Interviewer: The target is a ketosteroid isomerase homolog from Actinomycetes: MTPQQAADRLLAAFAAHDTAGYFACFAGDATFLFHTTPGLLRSRSDYEQLWYGWESDGFRVLSCTSSDQDMRVYGDTAIFTHSVRTIVFSDGAEQTLTERETIVFRHDGDQWLAVHEHLSGDPS

The starting nanobody, numbered sequentially, is: QVQLQESGGGLVQAGGSLRLSCATSTRLFEYYAMAWFRQAPGKEREFVAVLHPPDDRTDYANSVKNRFTISRDNAKNTVYLQMNSLKPEDTAVYYCAARLGPRNTYLENGFRNWGQGTQVTVSS

Predicted structure:
């Protein structure tokens, strides 16, 4: 598996709202920094609990389009950056979001797992 | 599912102060919007105060502005309502409420989790 294949798998699972497939792309010790939540999420399990809570309130990913992708490999670490346009159902309505994202992958056996995600709002 | 337990209610003379507490059962406490509502006998439940993640932005009903303060202590998983300059019309059962904020949208509506309530009685 290449780092690009790992990024493609993660993006496809997220875009399809494939919860099990999406979280399988992350290491258990992954960390997350989202502009809409306070502080650092310190594990995949913490993010999973938020996500299941969001799902119970009606949250769904309807589509996700990635652009301006860049993948840089530094030994066993890969840094992926891209712009995303995401349509979600949340709080009773469809919402379109434009964001920039960094995902750090770590080589783990025969695969690359995400160990950090940083999501920020679009500056424009 | 978060469990909420209010305390600190009681009988107080007009002009006095009380502090209500609401302990929560989740390690994800700081990701919840926390609110206080109240209900007087024969009246509808009414909004009192809210505190929103991620920056703890607050809002208050006009009837309590500058008298009541909502705050939280993330180390104790507890939200507070400091009530000053109490009036007989503040007599009510006070309810703690919580709603988990979504990843990439702000909360607008509807709390999902409610405590049992604590009685506040303000005498002349």

Designer: All structures and binding changes here are computed predictions, not laboratory measurements.

Interviewer: Binder Y31, in CDR1, rests against target T37, P38, L41 and L50 and hydrogen-bonds to the P38 backbone. Binder Y106, in CDR3, grazes target D91. Does Y31M/Y106L reduce predicted affinity?

Designer: Yes, it does, so the start remains the parent sequence. The variant has no reliable pose. Losing the ring at 31 may matter, but the two swaps cannot be separated.

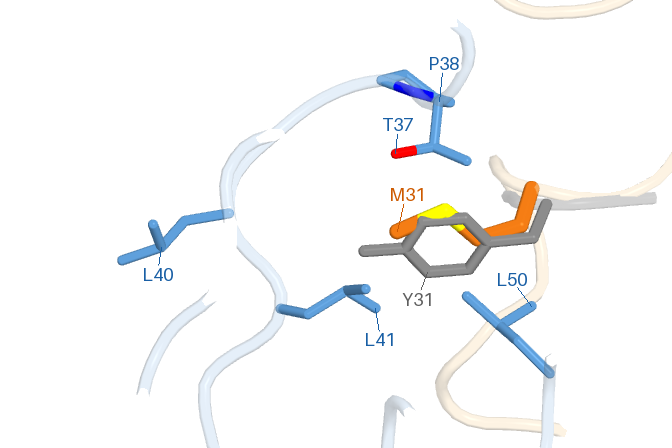
Binder Y31M beside target T37, P38, L40, L41 and L50, with the old side chain gray, the new one orange and target residues blue. In every panel, a dashed line is a polar contact in that particular model; some don't hold up in repeat predictions, and the text doesn't count them.

Interviewer: Binder R27, in CDR1, forms a salt bridge with target D46. Would you expect R27H to improve, impair or maintain binding?

Designer: It likely impairs it, so R27 stays. No dependable pose emerges, and the broken salt bridge need not be the cause.

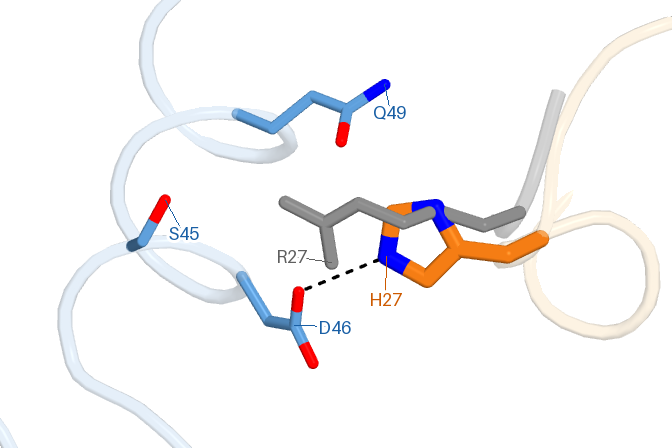
Binder R27H beside target S45, D46 and Q49.

Interviewer: In CDR3, binder R99 forms a salt bridge with target D91, and binder P102 leans on target W54. Is it true that R99K/P102Y would leave binding unaffected?

Designer: No, predicted binding rises, and both swaps enter the parent sequence. K99 keeps the salt bridge, while Y102 reaches target W54, F59, V88 and L97. Covering more of that hydrophobic patch may help, though neither swap is tested alone.

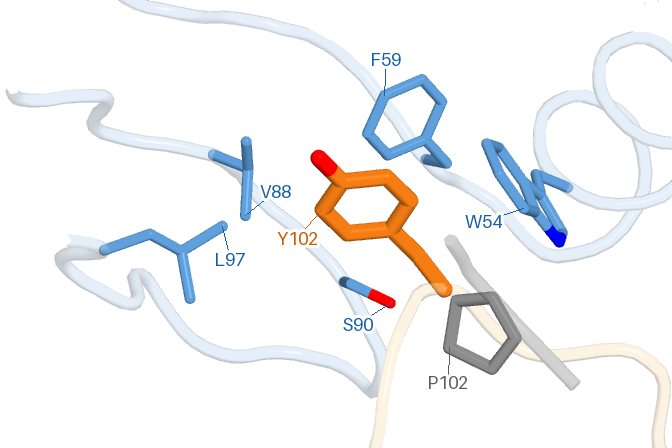
Binder P102Y beside target W54, F59, V88, S90 and L97.

Interviewer: Binder R103, in CDR3, now pairs its charge with target E99. Is R103Y bad news for binding?

Designer: No, the prediction is good news, and Y103 is carried forward. It lies against target Q95 and L97, suggesting that a ring on this strand is worth more than the salt bridge.

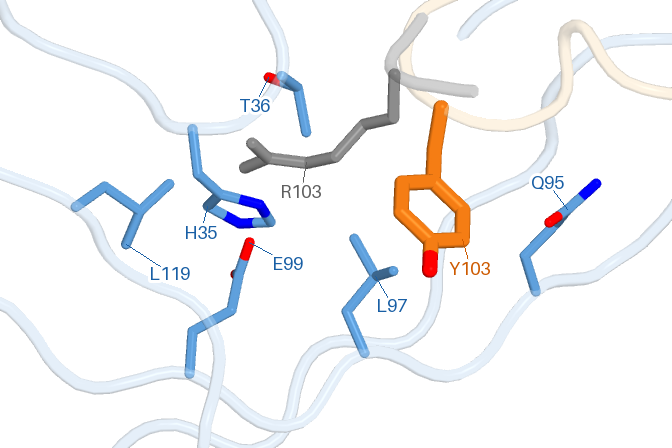
Binder R103Y beside target H35, T36, Q95, L97, E99 and L119.

Interviewer: Binder Y102 touches target W54, F59, V88 and L97 and has a backbone hydrogen bond to S90. Would ordering Y102T give me a better binder?

Designer: No, it is predicted to be far worse, so Y102 stays. The variant cannot be placed with confidence. Threonine is probably too short and polar for this patch, and branching next to the backbone may strain the loop.

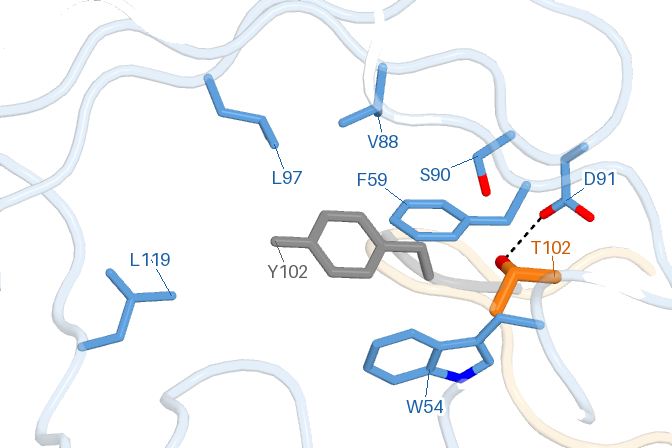
Binder Y102T beside target W54, F59, V88, S90, D91, L97 and L119.

Interviewer: Quick sanity check on Y102M, replacing that same tyrosine on the hydrophobic patch: gain, loss or wash?

Designer: A predicted wash, so the parent sequence stands. M102 touches target W54 and F59 and makes a backbone hydrogen bond to T36. Binder L100 gains a backbone hydrogen bond to target D57, and binder Y103 gains one to target Q95, plus contact with V88. These adjustments may offset the lost ring.

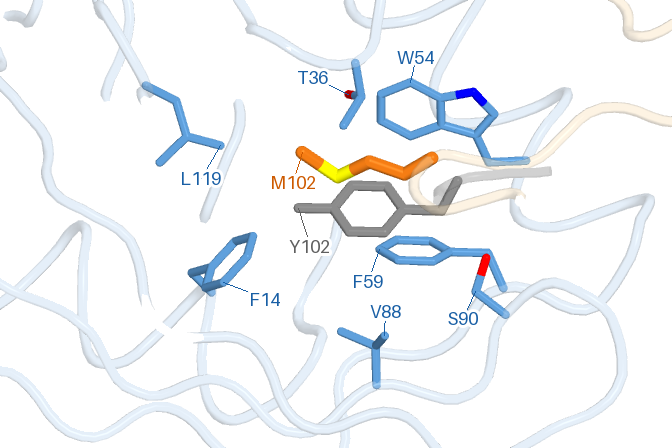
Binder Y102M beside target F14, T36, W54, F59, V88, S90 and L119.

Interviewer: Binder Y31 still sits on target T37, P38, L41 and L50, and binder N104, in CDR3, contacts target D91. Does Y31F/N104Y reduce affinity?

Designer: No, it raises predicted affinity, and both swaps are kept. F31 holds the same contacts, Y104 only brushes target D91, and binder T105 now settles against that aspartate. The hydroxyl at 31 looks dispensable, but the contacts do not clearly explain the gain.

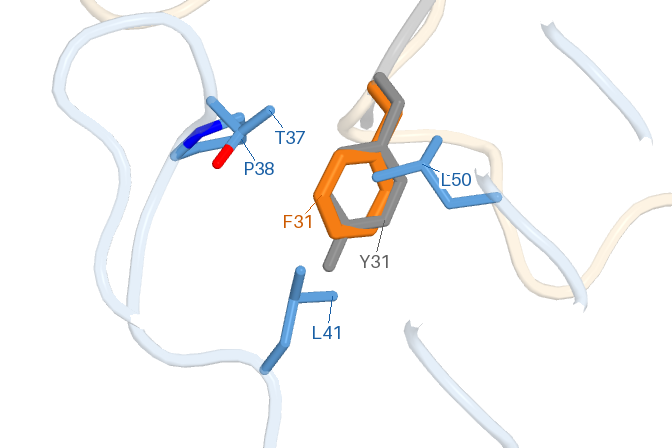
Binder Y31F beside target T37, P38, L41 and L50.

Interviewer: Binder R27 has its salt bridge to target D46 and a hydrogen bond to Q49. Binder Y102 still covers the hydrophobic patch and bonds to target S90. Would R27S/Y102P leave binding unaffected?

Designer: No, modelled binding rises, and this becomes the parent sequence. S27 hardly reaches target Q49, while P102 meets target W54 and F59 and makes a backbone hydrogen bond to T36. Binder L100 gains a backbone hydrogen bond to target D57, and binder G101 loses one to target W54. Binder Y103 leaves target Q95 for T36 and hydrogen-bonds to E99. Proline may hold the loop in a shape that suits Y103, though either swap could be responsible.

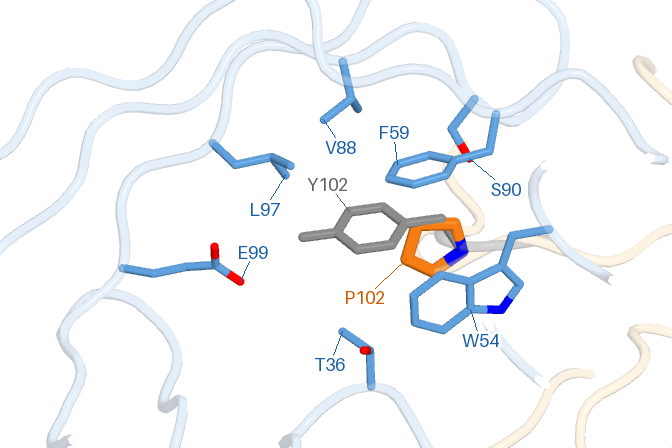
Binder Y102P beside target T36, W54, F59, V88, S90, L97 and E99.

Interviewer: Binder P102 has those contacts, and binder Y103 lies on target T36, L97 and E99, with hydrogen bonds to S90 and E99. Would ordering P102T/Y103W give me a better binder?

Designer: No, a far worse one by prediction, with no trustworthy pose, so neither swap is kept. Threonine already fared badly at 102, so the effect of tryptophan itself is unknown.

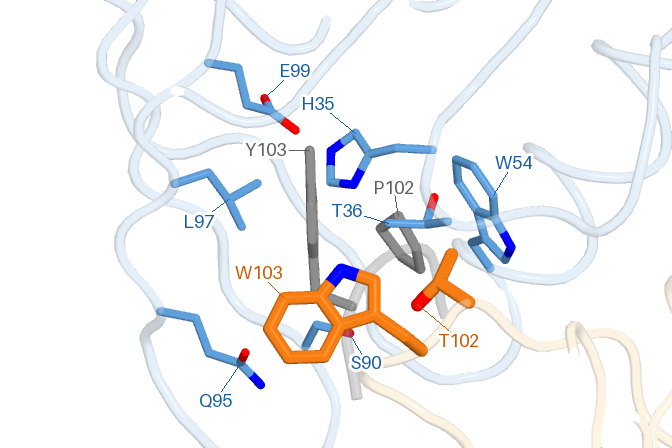
Binder P102T/Y103W beside target H35, T36, W54, S90, Q95, L97 and E99.

Interviewer: P102L replaces the binder proline next to target T36, W54 and F59. Gain, loss or wash?

Designer: A large predicted loss, so P102 stays. Leucine still touches target W54 and F59, and binder L100 gains contact with target L50, but the backbone bond to T36 disappears. Binder Y103 also loses its hydrogen bonds to target S90 and E99, and binder Y106 its backbone bond to target D91. Since methionine was tolerated earlier, leucine's branched shape may be what displaces the loop.

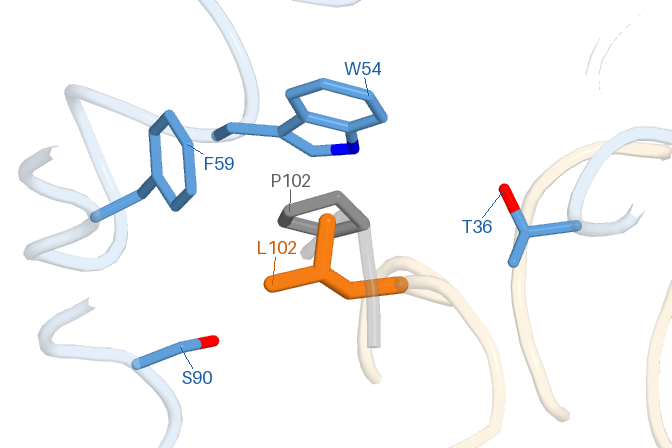
Binder P102L beside target T36, W54, F59 and S90.

Interviewer: Binder F31 contacts target T37, P38, L41 and L50, and binder Y106 has that backbone bond to target D91. Does F31Y/Y106T reduce affinity?

Designer: No, computed affinity is about the same, and the parent sequence is unchanged. Y31 keeps the ring's contacts. T106 retains the backbone bond and adds another hydrogen bond to target D91, while binder T105 trades its hydrogen bond with target Q95 for simple packing. Those changes may cancel.

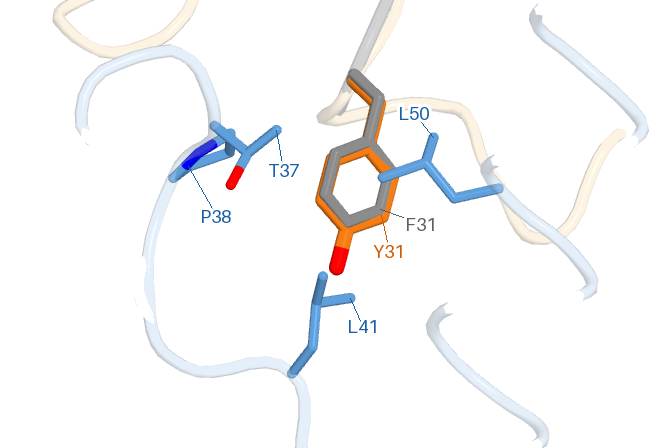
Binder F31Y beside target T37, P38, L41 and L50.

Interviewer: In CDR3, binder G101 lightly touches target W54 and S90, and binder N109 skims target D91. Would you expect G101L/N109S to improve, impair or maintain binding?

Designer: It likely impairs it severely, and neither swap is kept. There is no credible pose to inspect. Leucine may not fit where glycine sits, or the loop may need glycine's backbone freedom, but this pair alone cannot assign blame.

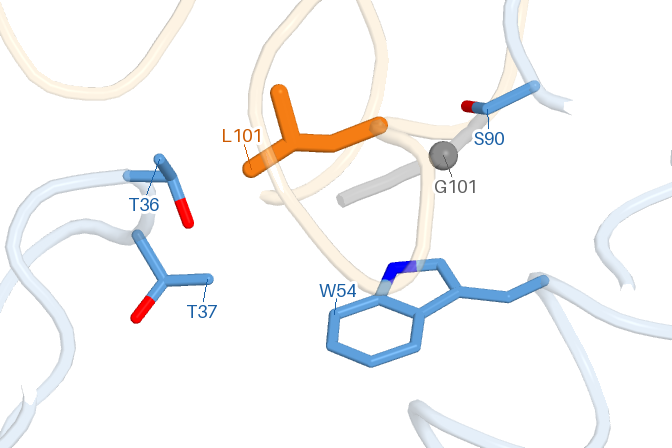
Binder G101L, with the variant laid onto the earlier design's pose, beside target T36, T37, W54 and S90.

Interviewer: Is it true that N109S alone, at the binder's faint contact with target D91, would leave binding unaffected?

Designer: Yes, predicted binding is essentially unaffected, and N109 stays. Serine makes the same marginal contact, which points to G101L as the cause of the previous loss.

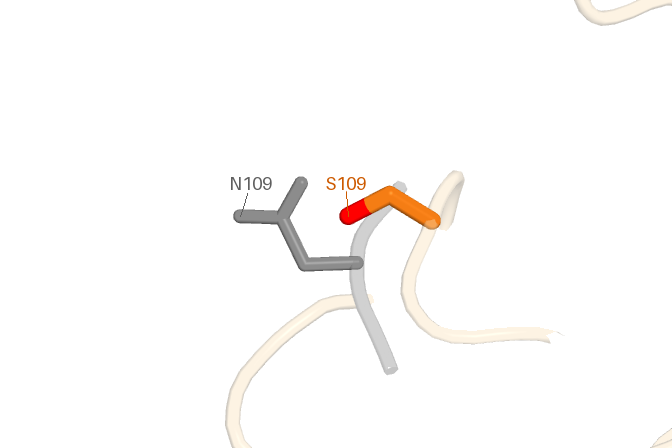
Binder N109S, with no target residue close enough to be drawn.

Interviewer: Binder S27 only grazes target Q49. Is S27E bad news for binding?

Designer: Neither good nor bad in the prediction, so S27 stays. Glutamate also scarcely reaches target Q49, probably leaving its charge little to act on. Neither residue forms arginine's salt bridge, so histidine's earlier loss remains unexplained.

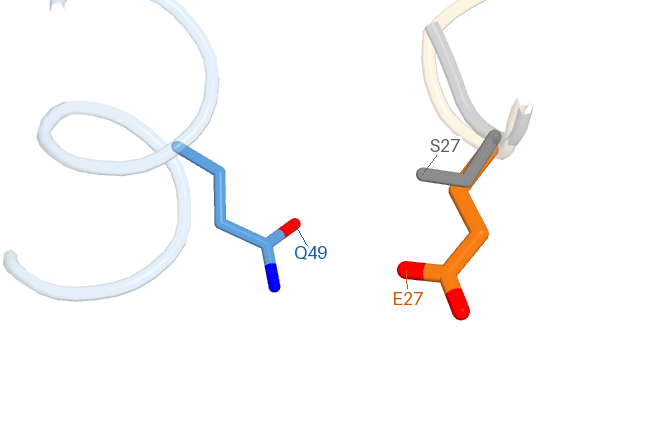
Binder S27E beside target Q49.

Interviewer: With binder F31 on target T37, P38, L41 and L50, and binder N109 just reaching target D91, would ordering F31Y/N109S give me a better binder?

Designer: No, an equivalent one is predicted, and the parent sequence holds. Y31 makes the same contacts, S109 has no stable partner, and binder T105 gains contact with target A93. Either ring seems to serve at 31, hinting that N104Y mattered in the earlier gain, although it is never isolated.

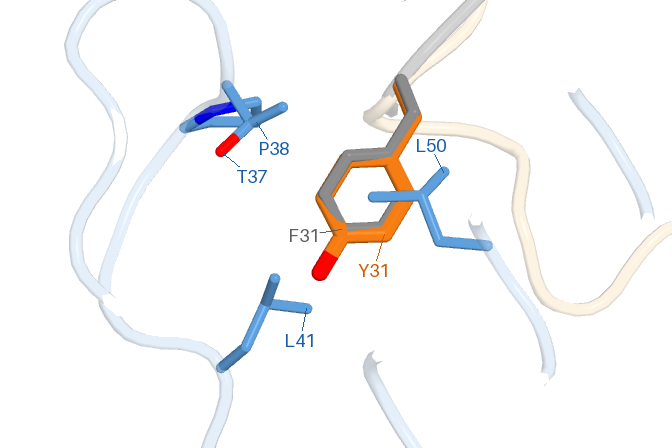
Binder F31Y beside target T37, P38, L41 and L50.

Interviewer: Which design is best overall?

Designer: The one carrying R27S/Y31F/R99K/R103Y/N104Y, with proline back at 102. It has a confidently modelled interface and is predicted to bind far better than the start: QVQLQESGGGLVQAGGSLRLSCATSTSLFEFYAMAWFRQAPGKEREFVAVLHPPDDRTDYANSVKNRFTISRDNAKNTVYLQMNSLKPEDTAVYYCAAKLGPYYTYLENGFRNWGQGTQVTVSS

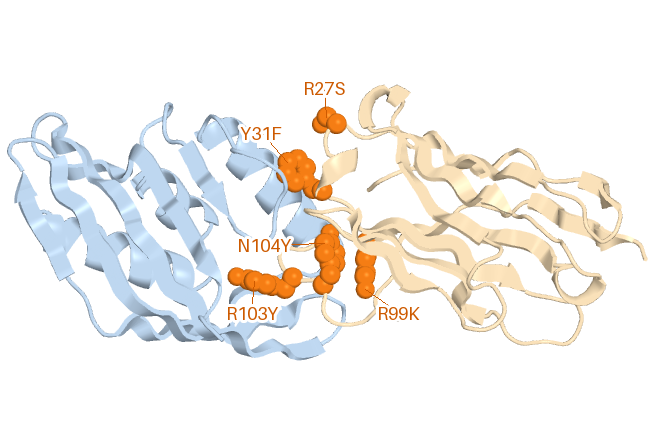
The whole final complex, with the target pale blue, the binder pale orange and side chains that differ from the start as orange spheres.

Interviewer: What does this target want from a binder?

Designer: The predictions favor phenylalanine or tyrosine at binder position 31, against target T37, P38, L41 and L50. Around that ring, binder L28 meets target Q49 and L50, binder E30 meets target P38, and binder P54, in CDR2, covers target T36 to P38.

In CDR3, they favor glycine at 101, proline at 102 against target W54 and F59, and tyrosine at 103, lying on target T36 and L97 and hydrogen-bonding to E99. Two target aspartates hold the rest of the loop. D91 takes a salt bridge from binder K99 and backbone hydrogen bonds from T105 and Y106, while D57 bonds with binder L100, R112 and N113.

Binder positions 27 and 109 look more forgiving, though histidine at 27 fares worse, and 106 accepts threonine. Tyrosine and methionine are workable at 102 in an earlier parent sequence. The predictions argue most strongly against bulk at 101 and threonine or leucine at 102: a residue there apparently has to reach the hydrophobic patch while preserving the loop's hydrogen bonds.